# A nanobody against an archaeal Sm-like core

The target is a Like-Sm ribonucleoprotein core from Thermoprotei, one of a family of ring-forming RNA-binding proteins. The site consists mostly of β-strands, with exposed hydrophobic side chains bordered by charged ones.

Target sequence: MSTNQQKPSITPMRILRGSMNKSILVKVKEGSEYIGRLVMTDATMNVVLEDATEFSDGGKDVVAKYGRILIRGSQILFICVDYTEAKLRQASGV

Starting nanobody: QVQLVESGGGMVQPGGSLRLSCAASGFESDYLLLSWVRRAPGKGPEWVSTILDFSDFTSYADSVKGRFTISRDNAKNTLYLQMNSLKPEDTALYYCTAHELGVVDVRRVNRKYWGQGTQVTVSS

Backbone model:
Amino acid sequence: MSTNQQKPSITPMRILRGSMNKSILVKVKEGSEYIGRLVMTDATMNVVLEDATEFSDGGKDVVAKYGRILIRGSQILFICVDYTEAKLRQASGV
Amino acid sequence: QVQLVESGGGMVQPGGSLRLSCAASGFESDYLLLSWVRRAPGKGPEWVSTILDFSDFTSYADSVKGRFTISRDNAKNTLYLQMNSLKPEDTALYYCTAHELGVVDVRRVNRKYWGQGTQVTVSS
């Protein structure tokens, strides 16, 4: 019977805060993807990325690089916090 | 024209308190990252605390956690640093900094500004 054990909360914000100072991927509703180090976030899912690289929709082209960029929570389609997947995409030159 | 003007520095005994103010105006963007940075004699700059002006996010260096509090008023033209339980190692020139963030789909350019600093001296 496992219902008495307090398990970790699995909320989007708790997962995101656990990725502080790690690389994440952010897909925006316009279609671009951003990979960078998460340095700040808040309860409305605004994120600030350091050393961010912007990729085109669907893929493969680097569009721009930024020292630091804010992505407003209202523009985010999804966030991937799985560092292995983000690193594999970065390493393949996507 | 952006202006950052610090005030509230002075001499205080160990264990005392000071409140620093930074009058911050002239920004072209609402997406501001506001920070306190200090430079002790003979040392490089040390980040102290940050607040995002458009949210309630705050963060602190380990050396000041529990003693210092960053805040801003509702008009968002004044940044504060409340410093309690001051120690001699807190002696430094304290700078207010402001960063107009680049924002996806809004603006590409980041701009960073520094005030001229206010001196805090903690000694007997």

All structures and outcomes here are computed, not measured. Numbering runs sequentially along each chain rather than by an antibody scheme. Each variant is built on the incumbent, the best design so far, and mutations are always in the binder.

## CDR2 and the rim of the site

F54->L changes a CDR2 ring that rests against target N46 and L70. Edited this way, the binder is predicted to bind much less strongly. No reliable pose emerges, which suggests that leucine cannot replace the broad aromatic face.

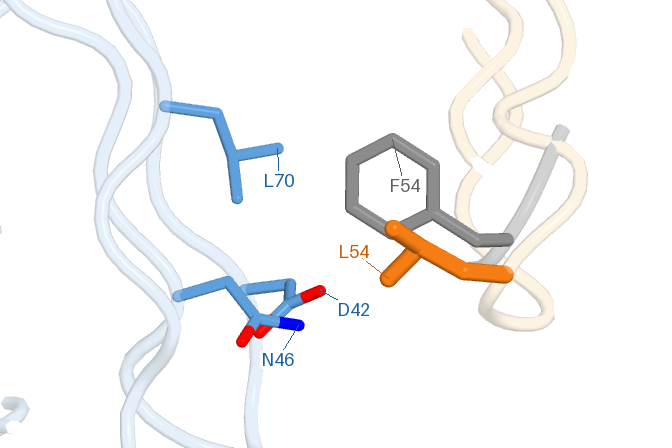
F54->L beside target D42, N46 and L70, with the old side chain gray, the new one orange and target residues blue. Each close-up shows one of several predicted models, with close polar atoms joined by dashes; some don't hold up in repeat predictions, and the text doesn't count them.

V106->Q replaces a CDR3 valine that only grazes target R72. Engineered into the incumbent, the mutation tightens predicted binding and is carried forward. Glutamine also just brushes that arginine, but binder D105 gains a salt bridge to target R72 and contact with target Q75, while binder F57 reaches target M20. A polar residue may suit this rim and help its neighbor settle.

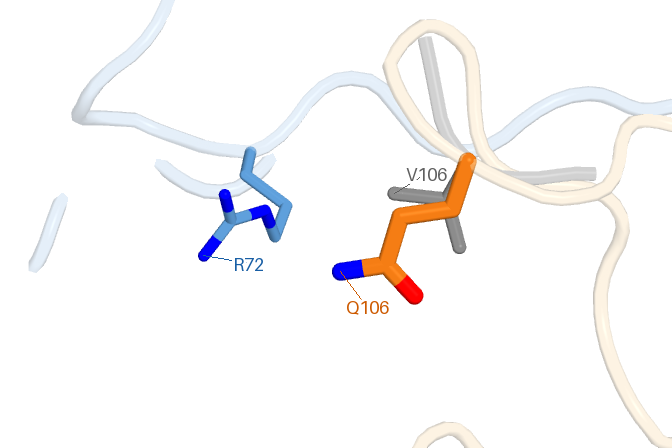
V106->Q beside target R72.

## CDR3 along the target strand

V104->L + R108->L alters two CDR3 residues. V104 nestles among target Y34, I69 and I71 and pairs its backbone with target L70. R108 hydrogen-bonds to target Y34 and Y66 and forms a salt bridge with target E54. If the binder takes on both, its engagement will likely be severely impaired. The complex is no longer well defined; crowding and lost polar bonds are both plausible causes.

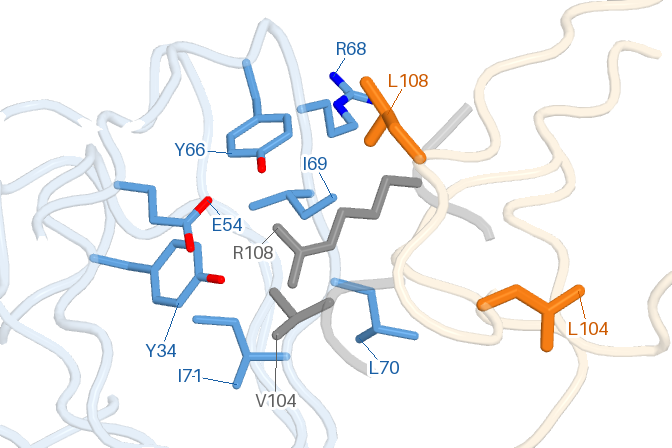
V104->L + R108->L laid onto the earlier pose, near target Y34, E54, Y66, I69 and I71.

N110->D puts a charge on a CDR3 side chain that hydrogen-bonds to the backbone of target R68. Should the binder carry it, its computed affinity will fall sharply. It finds no convincing placement. Losing the amide's hydrogen-bond donor may matter in this particular version of the loop.

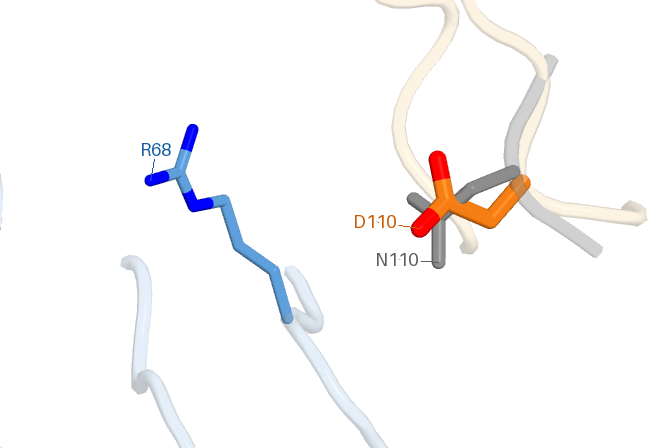
N110->D beside target R68.

L33->F + S55->R + L101->E spans all three CDRs. L33 touches target M40, S55 hydrogen-bonds to target D42, and L101 lies against target R68 and L70. So edited, the binder is expected to bind far less strongly, and its pose becomes uncertain. The new charges look complementary, but may not repay the disturbed packing.

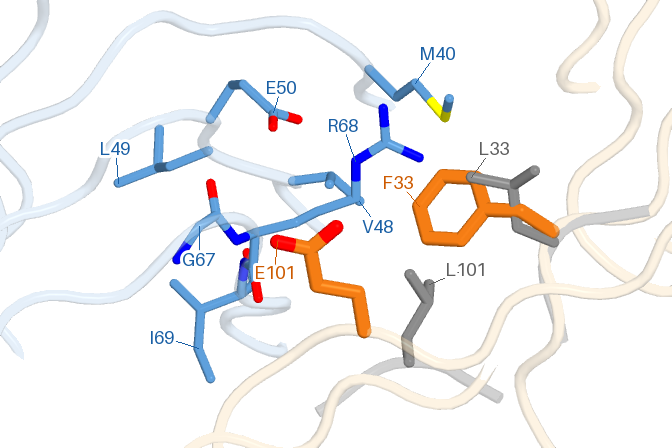
L33->F and L101->E laid onto the earlier pose, near target M40, V48 and R68.

Y31->Q + L33->I + N110->Y changes CDR1's contacts with target L70, R72 and M40, along with CDR3's bond to the target R68 backbone. In the incumbent, these mutations greatly loosen modelled binding. Without a trustworthy structure, the loss cannot be assigned to any one of them.

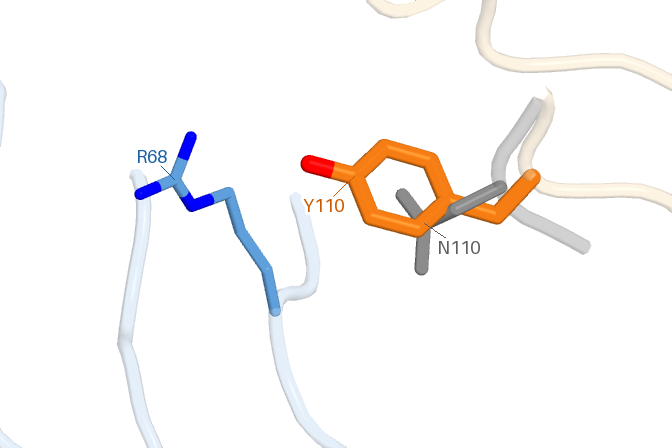
N110->Y laid onto the earlier pose, beside target R68.

V104->P replaces the valine that sits among target Y34, I69 and I71 and bonds to the target L70 backbone. With proline there, engagement will likely be badly impaired. No dependable pose results. Proline lacks a backbone NH and restricts the chain, so it probably disrupts strand pairing.

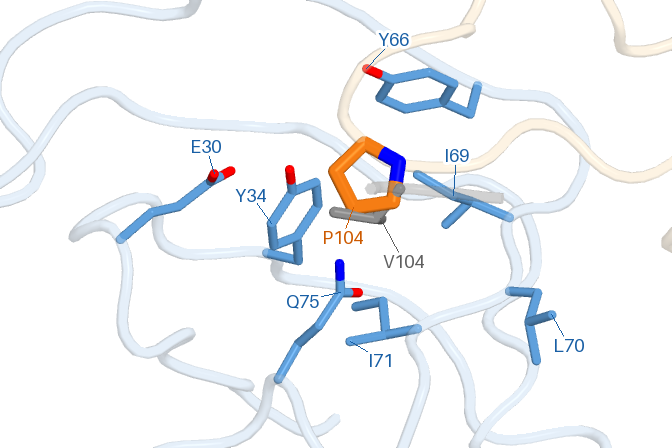
V104->P among target Y34, I69, L70 and I71.

V103->I adds one carbon to the neighboring valine, which leans on target L70 and R72. Should the binder carry it, predicted affinity will drop steeply. The binder has no clear placement. Space may be tight here, though the contacts do not explain so large an effect.

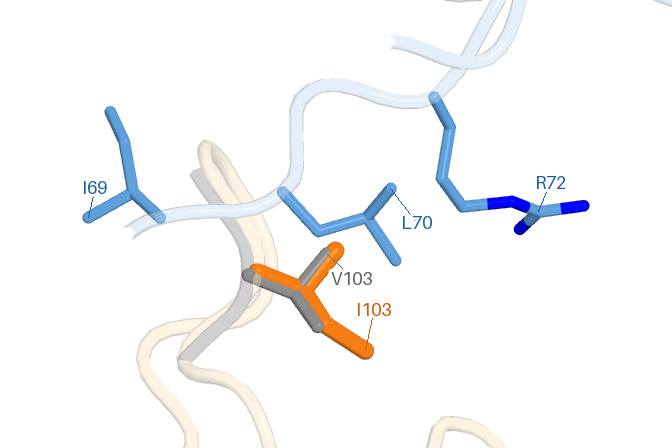
V103->I beside target I69, L70 and R72.

## CDR2 around target M40 and D42

F57->S + V104->P removes a CDR2 ring from target M20 and M40 and again puts proline opposite target L70. This pair is predicted to make the binder bind much less strongly. S57 hydrogen-bonds to the target T41 backbone, and P104 keeps valine's hydrophobic partners but loses its backbone bond, supporting the strand-pairing explanation. Binder V103 and D105 also lose their packing and salt bridge, respectively, with target R72.

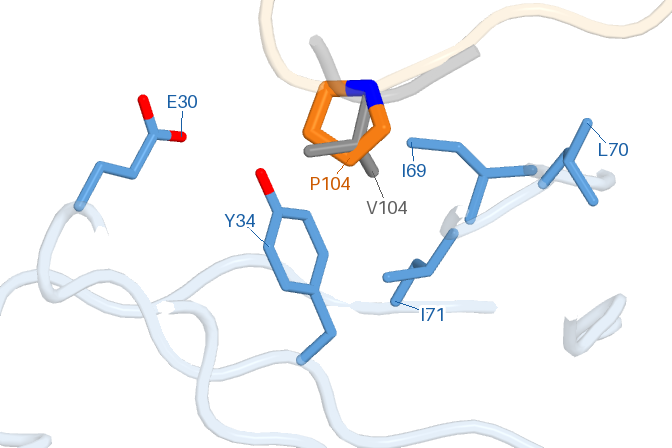
V104->P near target E30, Y34, I69, L70 and I71.

S55->G removes the CDR2 hydroxyl that bonds to target D42. Introduced into the incumbent, it markedly loosens computed binding. Glycine makes no lasting contact, binder T50 leaves target M40, and binder F54 leaves target N46. The serine probably positions the surrounding loop.

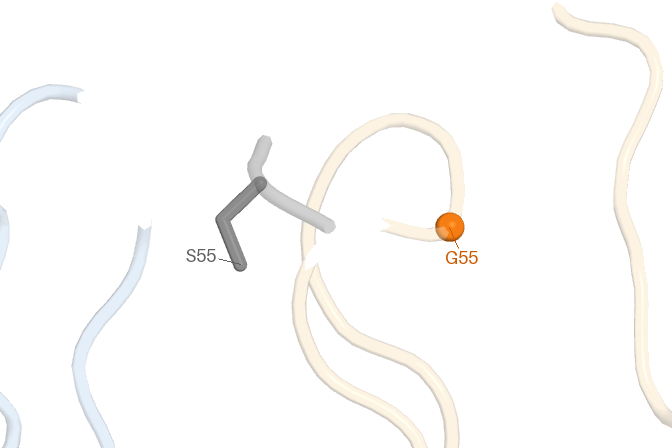
S55->G with the old binder laid onto the new pose and no target residue near enough to draw.

S55->K + F57->Y + D105->S changes that serine, the ring on target M20 and M40, and the CDR3 aspartate paired with target R72. If the binder takes these on, engagement will likely suffer greatly. Its position is unresolved. Lysine may be too long for serine's place, but nothing isolates its effect.

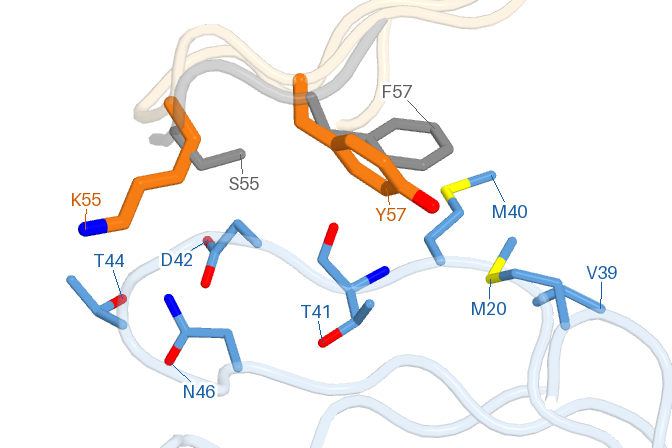
S55->K and F57->Y laid onto the earlier pose, near target M20, M40 and D42.

## CDR1 and CDR3 around target R72

D105->Y replaces the aspartate that pairs with target R72 and touches target Q75. Should the binder carry tyrosine here, its expected affinity will fall a long way. No credible pose remains, perhaps because a bulky ring fits this polar edge poorly.

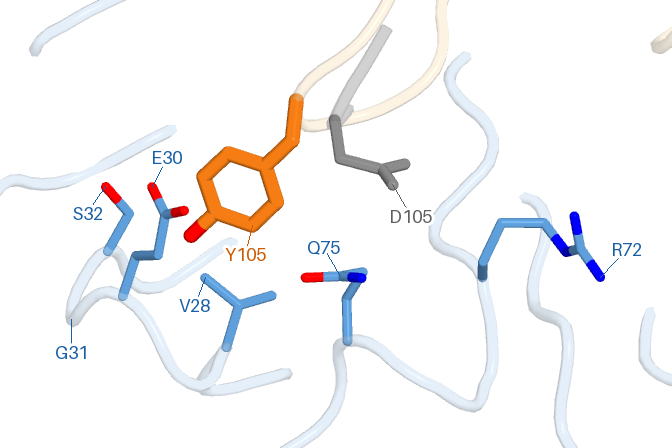
D105->Y near target E30, R72 and Q75.

Y31->D exchanges the CDR1 tyrosine that covers target L70 and R72 and hydrogen-bonds to the latter. With this mutation, the binder is predicted to bind far less strongly. The pose is ill defined, suggesting that an opposite charge is no substitute for the ring's reach and packing.

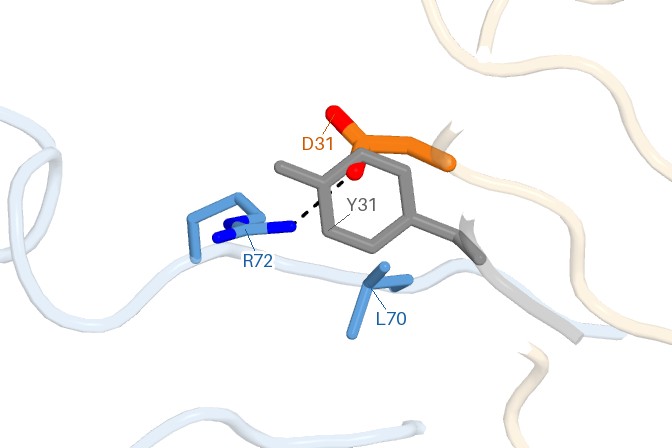
Y31->D beside target L70 and R72.

Y31->D + V104->P + D105->G alters three residues that together hold target L70 and R72. Built into the incumbent, the mutations drastically loosen predicted binding and leave no reliable complex. The first two are each damaging alone, so this says little about glycine.

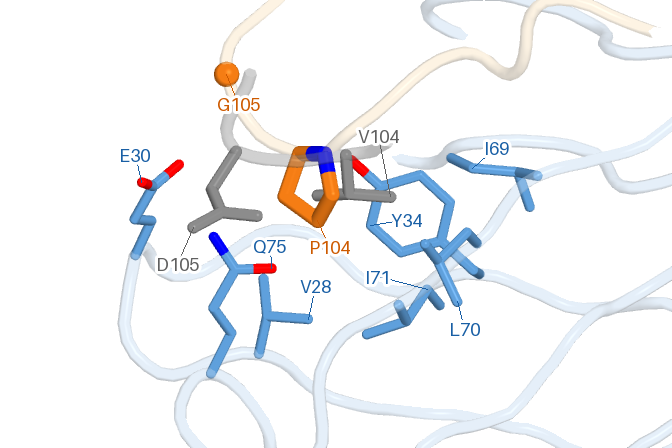
V104->P and D105->G near target E30, Y34, L70 and Q75.

L101->V + V103->L + Q106->Y reshapes the CDR3 side chains lying on target R68, L70 and R72, plus the glutamine skimming that last arginine. If the binder adopts all three, engagement will likely be heavily impaired. It docks unconvincingly, hinting that shape matters here as well as hydrophobicity.

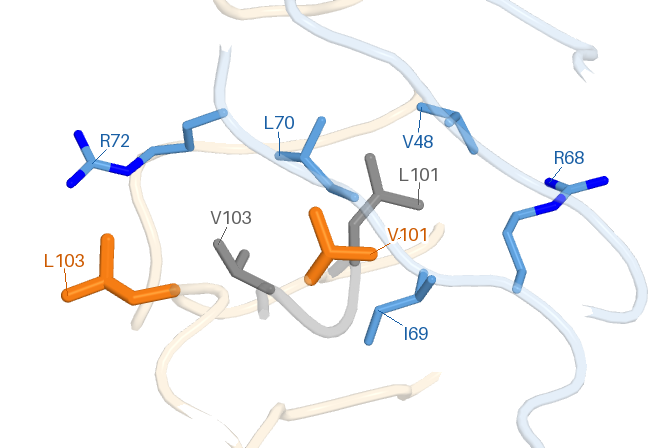
L101->V and V103->L laid onto the earlier pose, near target V48, R68, L70 and R72.

T50->I + V103->W + R108->H changes CDR2's contact with target M40, the valine on target L70 and R72, and the arginine bonded to target Y34, E54 and Y66. Should the binder carry them, modelled affinity will plunge. No pose is secure. Tryptophan is a plausible culprit where even isoleucine is costly, though the others may contribute.

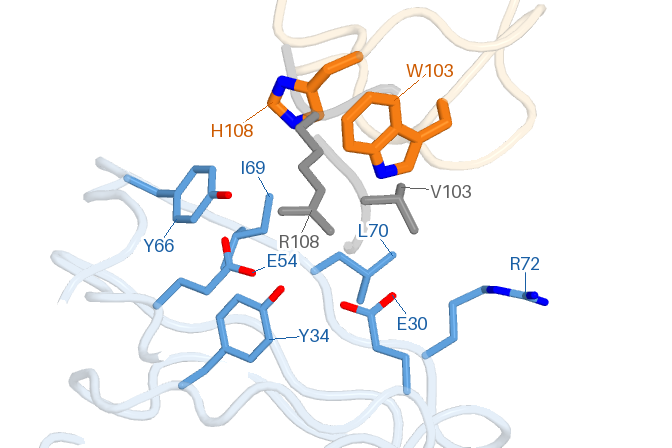
V103->W and R108->H laid onto the earlier pose, near target Y34, E54, Y66, L70 and R72.

## The methionine patch and the strand near target R68

D56->G + F57->A + G102->A trims CDR2 and adds a methyl to CDR3. D56 scarcely reaches target D42 and A43, F57 covers target M20 and M40, and G102 pairs with the target L70 backbone. Edited this way, the binder is predicted to bind more strongly, and it becomes the incumbent.

A102 keeps the backbone bond and adds packing against target Y66 and I69. A57 touches target D42, while G56 has no stable partner. Binder L33 leaves target M40, and binder D105 loses its salt bridge and approaches the like-charged target E30. The new methyl may outweigh these costs, but the CDR2 changes could equally be responsible.

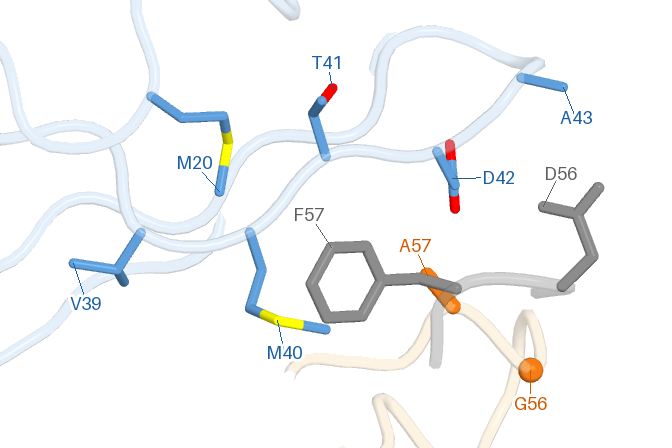
D56->G and F57->A near target M20, M40, D42 and A43.

S59->R + N110->D lengthens a CDR2 serine at the fringe of target M40 and revisits the asparagine bonded to the target R68 backbone. Engineered into the incumbent, the pair tightens predicted binding and is kept.

R59 lies across target M20 and M40, plausibly covering the surface that binder F57 has vacated. D110 contacts target G67 and R68 and hydrogen-bonds to their backbones. Binder A102 adds a backbone bond to target R68, and binder L33 regains target M40. Since N110->D alone is damaging in the earlier design, its effect apparently depends on R59, the preceding three mutations, or both.

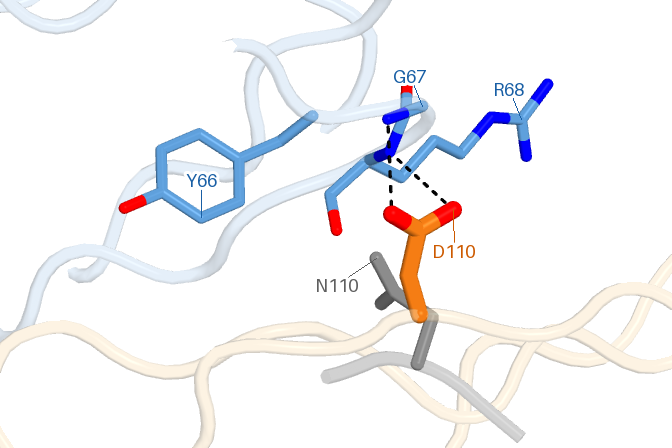
N110->D beside target Y66, G67 and R68.

## The whole interface

The best design carries D56->G + F57->A + S59->R + G102->A + V106->Q + N110->D. It is predicted to bind far better than the start, with a confidently modelled interface.

Final sequence: QVQLVESGGGMVQPGGSLRLSCAASGFESDYLLLSWVRRAPGKGPEWVSTILDFSGATRYADSVKGRFTISRDNAKNTLYLQMNSLKPEDTALYYCTAHELAVVDQRRVDRKYWGQGTQVTVSS

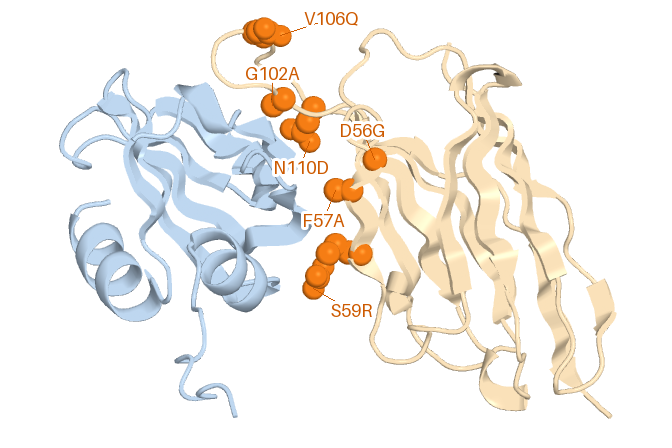
The final complex, with the target pale blue, the binder pale orange and side chains that differ from the start as orange spheres.

The predictions favor a CDR3 that pairs with the backbone of target R68 and L70 through binder A102 and V104, supported by aliphatic L101 and V103. They favor aromatic binder residues at 31 and 54 over target L70, and a small hydrogen-bonding side chain at 55 facing target D42.

At the rim, glutamine is preferred to valine at binder position 106, and aspartate to tyrosine at 105. Binder G56, A57, R59, A102 and D110 are supported only in combination, with R59's long side chain covering the target methionines.

The predictions argue against proline at binder position 104, extra bulk at 103, and removing the rings at 31 and 54 or the hydroxyl at 55. They also discourage adding a charge merely because its opposite lies nearby.